Mutating a nanobody against RimI

The target is the ribosomal protein S18 acetylase RimI from Aquimarina.

Target sequence: MIDIRRATVQDTQSISQLGATTFDEAFGHLFIQRDDLNSYLTDTFAEEKIFRSLQKEKNVYWLATEDGVPVGYAKLQLDAPSEFIDSTKVCKLQKIYFLGSHVSKGIGSRLQQLVFEKAMEHNNHYLWLSALKENVGAVKFYERNDYEIVGEHPFTIGEQKFEFWVMGKKLV

Starting nanobody, numbered sequentially rather than by an antibody scheme: EVQLVESGGGLVQAGGSLRLFCAASGFTFSKDIMAWLRQAPGKRREWVALISDRGIPMYADSVKDRFTISRDNAKNTVSLQMNSLKPEDTAIYFCARLDSDEGPLWGQGTQVTVSS

A model of the two together, with the target as the first chain:
């Protein structure tokens, strides 16, 4: 049975490991230098960083479990403006990841609904995210969920430059 | 007749080591997420470790750095190396195949007992 709940600081190590593992599964094959990936994972998903992130009121996390086994997570940043969206009432869906093919089983849609409801509860008017351009499956998923491309930006990890779409969804 | 069969449990003194095995019967699990869970007397079942279909492991806080999960897709097995065992590791250990459509497939479990 898949359960989805709000995460707390008690979930720090699960989310730290999920973050590193799911990023590696989704994007690890794109790295020429494995050391660049490993450095990024170690720094970005360090337990101390995740612990601090979970304590911030503007950060909302969810944890997905299958019969108690952690299989996915999501992170929403409340009040996170984008240069590509003309509004100050904007939330950012910063992370949404699952192990293996769990996304294709409706878990992604369940999390999207919770994210949408939280953004509406917080009286925000837009939800936005960055999606890797090469991740055509994710881009199509977001388009089916009423996001549209509103801009783009690069992001550099180690010696590699990755290209992202900025995608936005009007909530009201 | 699809099943998972655990083996390798037993009695061991604190600080010792054991290696558990899980073998699939009636199917091949090379594309599945595999996990170990445990249930101590009077406690709820808790997850211990998982290994993704790409071979990336994850561990519960209580066993990280002491336990190692691995998979051998050619032999259709998953193993759990347990080092530096503590009395609180005493439990029935279950192997599971995770499947988001049908839920997990469970083995019958193998007993691990750690004496002080």

All structures and outcomes here come from computer prediction, and none is measured in an experiment.

Q: Trial 1 changes the binder's L to I at position 50 and S to G at position 100. L50 rests on target V69 and L99, and S100 on target H102 and K105. What happens?

A: The pair is predicted to weaken binding. The variant has no reliable placement on the target, so contacts cannot explain the loss.

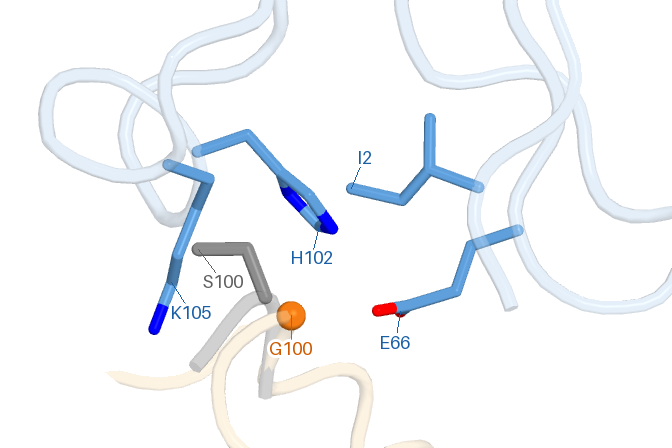
S to G at position 100 near target I2, E66, H102 and K105, with the old residue gray, the new one orange and the target's residues blue. Throughout, dashed lines are the polar contacts of just the one model drawn; the text follows the consensus of the predictions, so the two can differ.

Q: Trial 2 pairs S to G at position 100 with R to K at position 54. Binder R54 lies against target E25 and hydrogen-bonds to its backbone. How does this fare?

A: Predicted binding weakens, and the pose is uncertain. The glycine shared with trial 1 may loosen the CDR3 loop, but it is not tested alone.

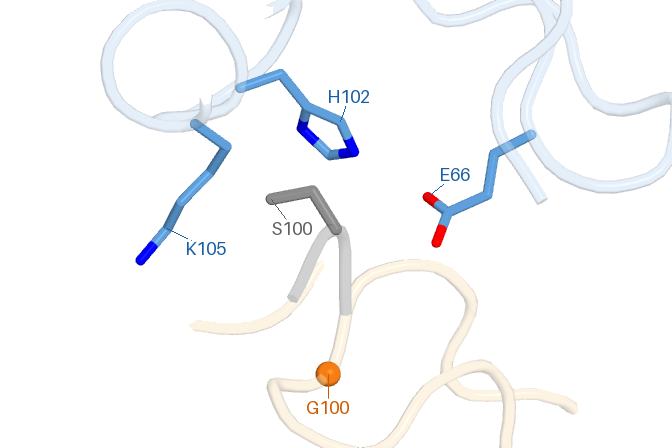
S to G at position 100, overlaid on the earlier pose beside target E66, H102 and K105.

Q: Trial 3 makes L to M at position 50, S to E at 52, R to L at 54 and L to Y at 98. Binder S52 and R54 hydrogen-bond to target E25, while both leucines touch target V69. What follows?

A: These mutations are predicted to weaken binding greatly, leaving no dependable pose. Repulsion between the new glutamate and target E25 is one possible cause.

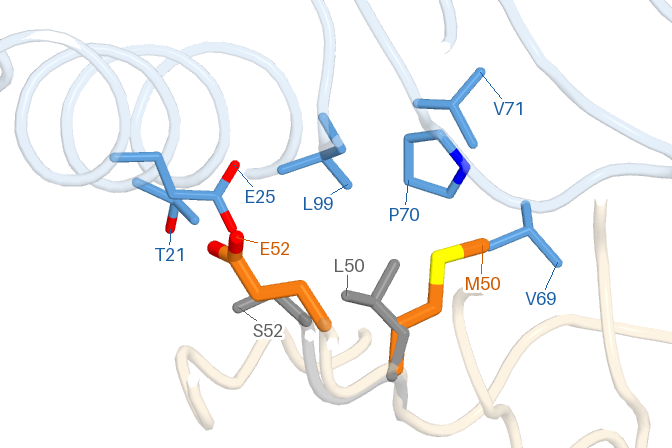
L to M at position 50 and S to E at 52, overlaid on the earlier pose near target E25, V69 and L99.

Q: Binder G103 only grazes target E66. What does G to F at position 103 do in trial 4?

A: Modelled binding becomes far weaker, and the new contacts cannot be trusted. The loop may need glycine's flexibility or lack room for a ring.

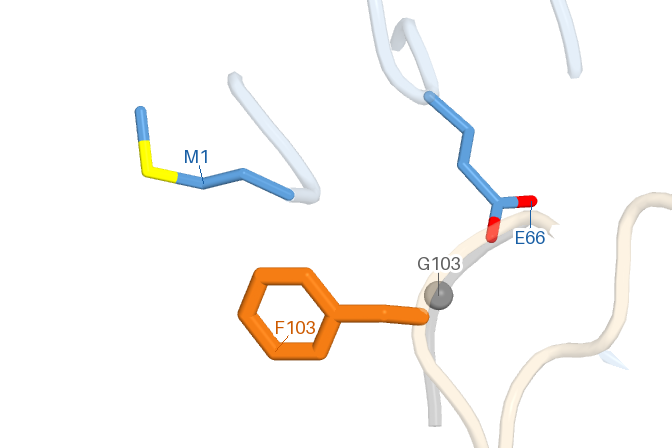
G to F at position 103, overlaid on the earlier pose near target M1 and E66.

Q: Trial 5 makes M to R at position 58, Y to W at 59, L to Y at 98 and D to H at 101. Binder M58 contacts target Q17, L18, T21 and L99, and the backbone of Y59 bonds to target Q17. Binder L98 touches target E66 and V69, and D101 forms a salt bridge with target K105. What is the effect?

A: A large loss of binding is predicted, with no reliable pose. Burying a charge at 58 or crowding 98 could contribute.

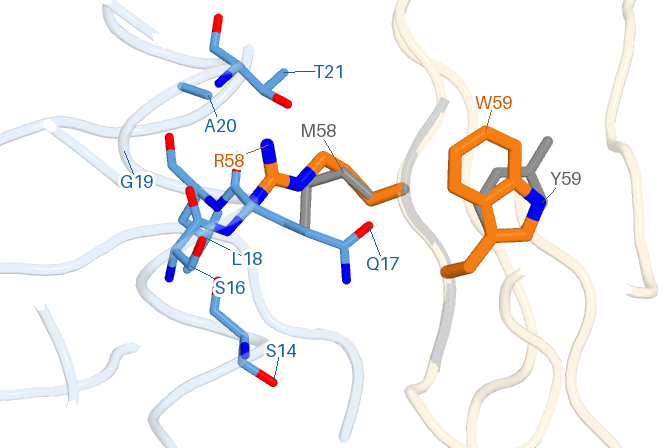
M to R at position 58 and Y to W at 59, overlaid on the earlier pose near target Q17, L18 and T21.

Q: Binder P104 makes only faint contact with target M1, E66 and D67. What comes of P to T at position 104 in trial 6?

A: This mutation is predicted to strengthen binding greatly and is carried forward. T104 hydrogen-bonds to target E66 and D67, although binder M58 loses target T21. Unlike proline, threonine can donate hydrogen bonds, which probably suits this acidic patch.

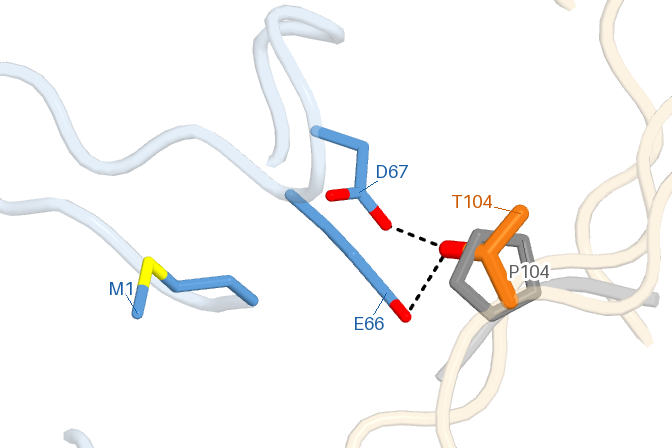
P to T at position 104 beside target M1, E66 and D67.

Q: Trial 7 adds S to T at position 52 and D to S at 99. Binder S52 hydrogen-bonds to target E25, while D99 has a backbone bond to target E66 and a salt bridge with target K105. What results?

A: Predicted binding strengthens, and both mutations stay. T52 packs against target E25, S99 only brushes target E66 and H102, and binder T104 loses its bond to E66. The added methyl group or reduced charge near E66 may help, but the contacts do not clearly explain the gain.

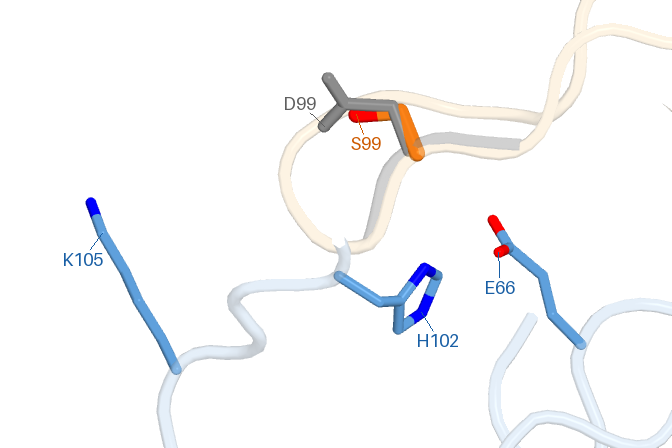
D to S at position 99 among target E66, H102 and K105.

Q: Trial 8 makes I to M at position 33, P to Y at 57, S to A at 99 and S to D at 100. Binder I33 rests on target L99, and the other three hardly reach the target. How does it compare?

A: The set is predicted to weaken binding. D100 gains packing and hydrogen bonds along target S101 to S104, but binder L50 loses target V69 and L99. The new polar contacts may not repay the lost hydrophobic ones.

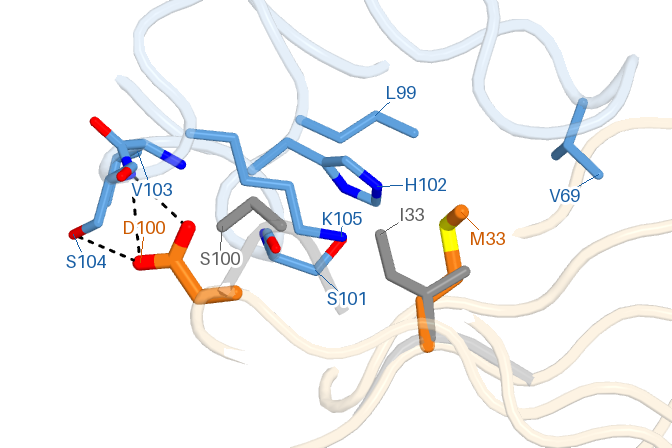
S to D at position 100 and I to M at 33 near target L99 and S101 to K105, with the old binder overlaid on the new pose.

Q: Trial 9 combines M to S at position 58 with S to A at 99. Binder M58 lies against target Q17 and L18, while S99 skims target E66 and H102. What happens?

A: Computed binding weakens sharply. S58 hydrogen-bonds to target Q17 but no longer covers L18, and the A99 backbone bonds to target E66. Losing methionine's nonpolar bulk is a plausible cause, though it is not isolated.

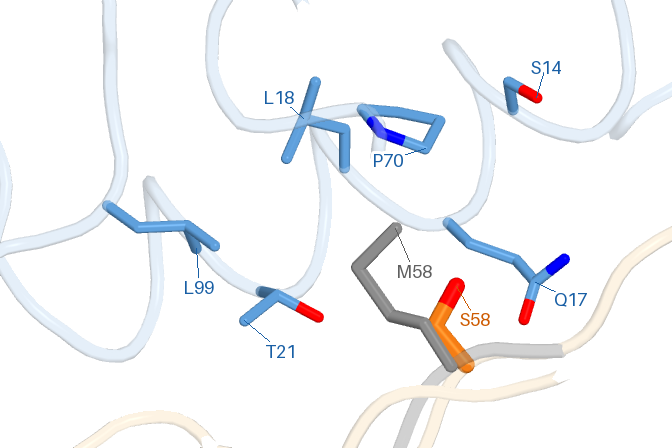
M to S at position 58 near target Q17, L18 and T21.

Q: Binder L98 contacts target E66 and V69. What does L to V at position 98 do in trial 10?

A: Predicted binding is about the same, and leucine stays. Valine keeps both contacts, so a smaller aliphatic side chain seems sufficient.

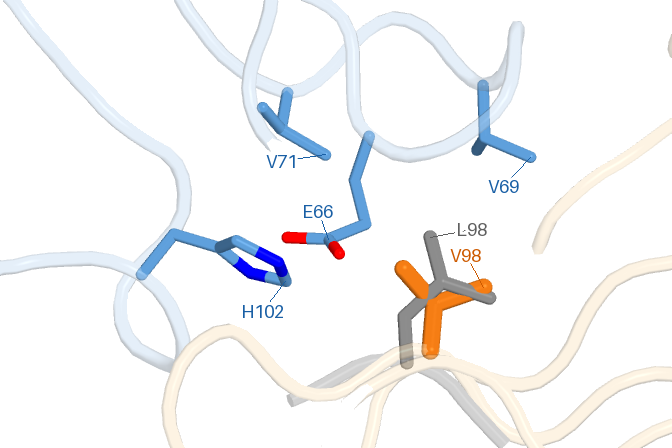
L to V at position 98 beside target E66 and V69.

Q: Trial 11 makes A to V at position 35, D to S at 53, I to H at 56 and D to T at 101. Binder A35 grazes target V69, D53 sits near the like charge of target E25, I56 touches target T21, and D101 brushes target S104 and K105. What follows?

A: Together they are predicted to strengthen binding, giving a new best design so far. H56 keeps target T21 and hydrogen-bonds to D24 and E25, while S53 removes a likely repulsion. V35 settles against target V69 as binder L37 and L50 leave it. A better match to the acidic helix is plausible, but no single mutation can take the credit.

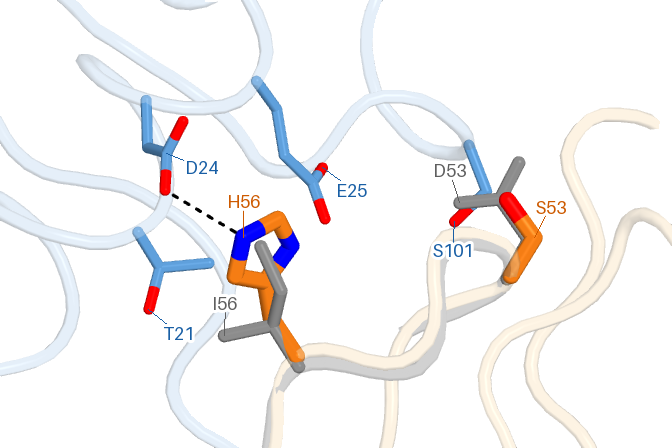
I to H at position 56 and D to S at 53 near target T21, D24 and E25.

Q: Trial 12 makes R to K at position 54 and S to H at 99. Binder R54 bonds to the backbone of target E25, and the S99 backbone bonds to target K105. What is the effect?

A: Modelled binding hardly changes, and neither mutation is kept. Both hydrogen bonds survive, suggesting that they do not depend on these exact side chains.

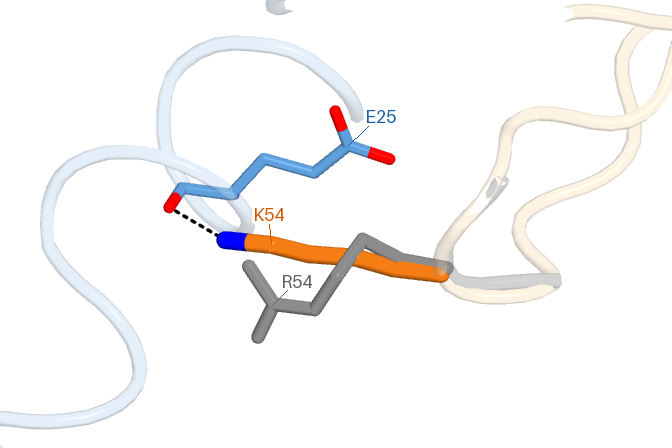
R to K at position 54 beside target E25.

Q: Trial 13 makes M to F at position 58 and T to D at 101. Binder M58 covers target Q17 and L18, and T101 just reaches target K105. How does this fare?

A: Much weaker binding is predicted. F58 adds contact with target T21, but CDR3 loses its packing against target H102 and backbone bonds to S104 and K105. Either the rigid ring or the restored charge could disturb the fit.

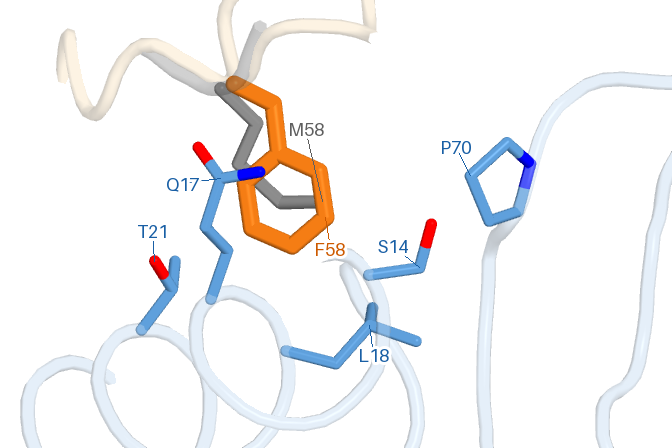
M to F at position 58 near target Q17, L18 and T21.

Q: Trial 14 makes L to I at position 50, Y to F at 59, S to T at 99 and T to S at 101. Binder L50 touches target L99, the Y59 backbone bonds to target Q13 and Q17, and S99 and T101 lie by target K105. What results?

A: The combination is predicted to weaken binding. I50 trades target L99 for V69 and P70, F59 loses the bond to target Q13, and CDR3 loses backbone bonds to target S104 and K105. Any of these losses may matter.

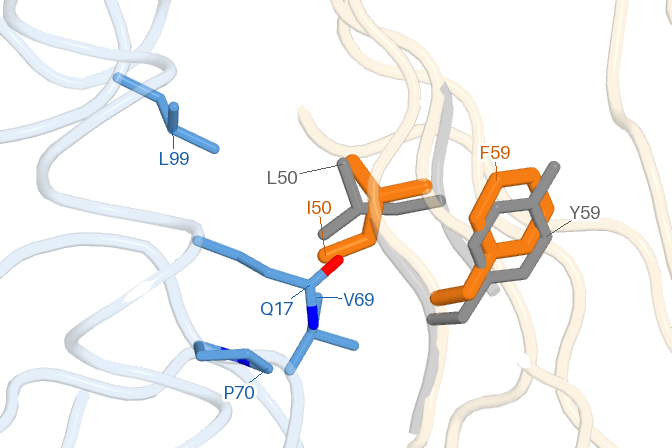
L to I at position 50 and Y to F at 59 with target Q17, V69, P70 and L99.

Q: Trial 15 makes I to V at position 33, V to A at 35, H to N at 56 and S to G at 100. In that order, the old residues contact target L99 and S101; V69; T21, D24 and E25; and S101 and S104. What happens?

A: Predicted binding holds roughly level, and the best design so far stands. N56 keeps only target T21, but binder L37 and L50 regain target V69, and the backbone at 99 and 100 bonds to target E66. Gains and losses may cancel.

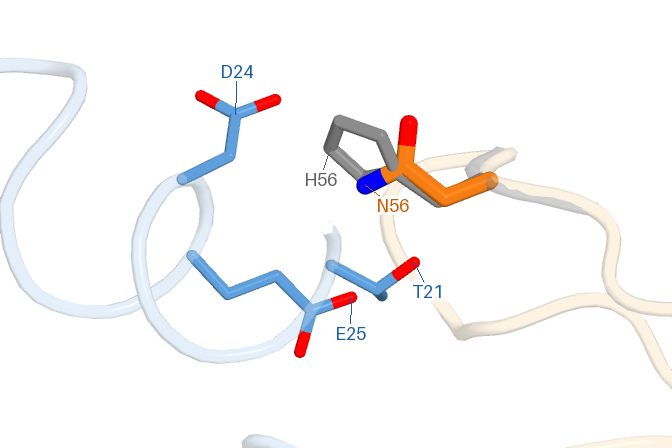
H to N at position 56 beside target T21, D24 and E25.

Q: Trial 16 replaces the same residues, with I to V at position 33, V to A at 35, H to R at 56 and S to A at 100. How does this version do?

A: It is predicted to weaken binding greatly. R56 forms a salt bridge with target D24, but binder T52 loses its hydrogen bond to target E25, and R54 its packing there. Comparison with trial 15 points to position 56 or 100, perhaps because long arginine disrupts the fit around E25.

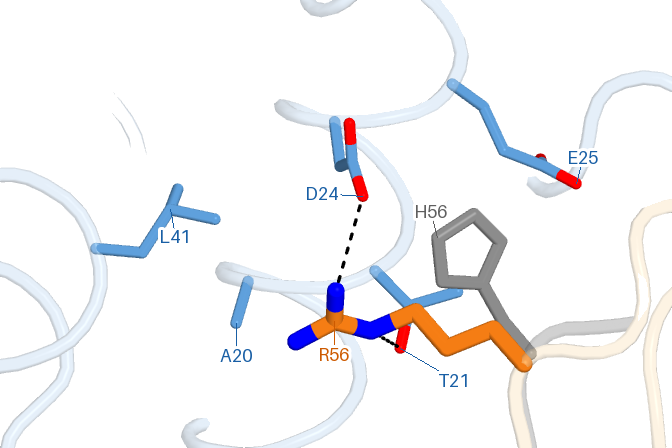
H to R at position 56 near target A20, T21, D24 and E25.

Q: Trial 17 makes L to V at position 50, S to G at 99, S to F at 100 and T to D at 104. In order, the old residues contact target L99; K105; S101 and S104; and D67. What follows?

A: Expected binding falls steeply. The pose shifts, D104 has no lasting contact, F100 only grazes target K105, and binder T52 leaves target E25. Aspartate is probably repelled by target D67, though the other mutations may contribute.

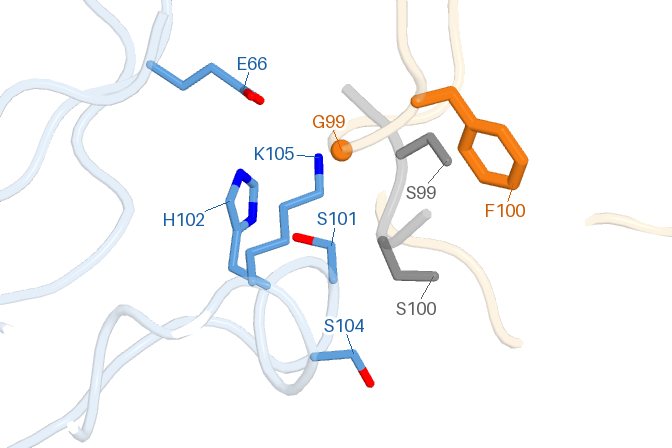
S to G at position 99 and S to F at 100 near target S101, S104 and K105.

Q: Binder T52 touches and hydrogen-bonds to target E25. What does T to R at position 52 do in trial 18?

A: It is predicted to weaken binding greatly, and no trustworthy pose emerges. Despite its complementary charge, arginine is probably too large for this site.

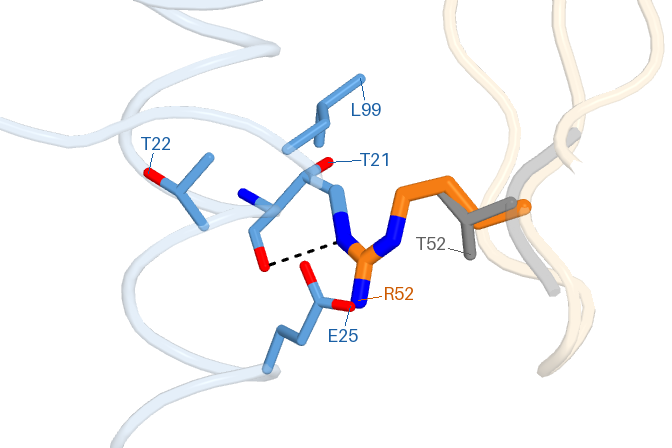
T to R at position 52, overlaid on the earlier pose near target T21, T22, E25 and L99.

The best design overall comes from trial 11 and is predicted to bind far more strongly than the start, with a confidently modelled interface. Its new residues are V35, T52, S53, H56, S99, T101 and T104.

Final sequence: EVQLVESGGGLVQAGGSLRLFCAASGFTFSKDIMVWLRQAPGKRREWVALITSRGHPMYADSVKDRFTISRDNAKNTVSLQMNSLKPEDTAIYFCARLSSTEGTLWGQGTQVTVSS

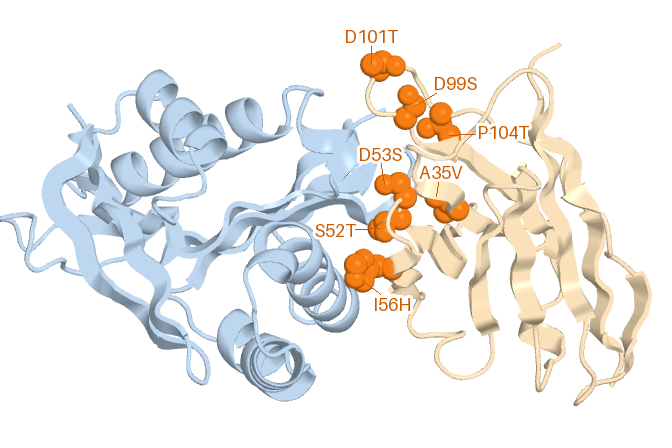
The whole final complex, with the target pale blue, the binder pale orange and side chains that differ from the start as orange spheres.

The predictions favor neutral hydrogen-bond donors facing this target's acidic patches. The clearest case is binder T104 beside target D67. Around target D24 and E25, they favor a small hydroxyl-bearing residue at binder position 52, an uncharged one at 53, arginine or lysine at 54, and a moderately sized polar residue such as histidine at 56.

They also favor hydrophobic cover over target V69, P70 and L99, supplied by binder W47 and aliphatic residues at 33, 35, 50 and 98, with methionine at 58 against target Q17 and L18. In CDR3 they favor keeping glycine at 103 and small residues at 100, with the backbone able to reach target S104 and K105. Avoid arginine at 52 and phenylalanine at 103, each very costly on its own in the models. Combined mutations argue, less certainly, against replacing binder M58, putting arginine at 56, or placing acids at 52 or 104.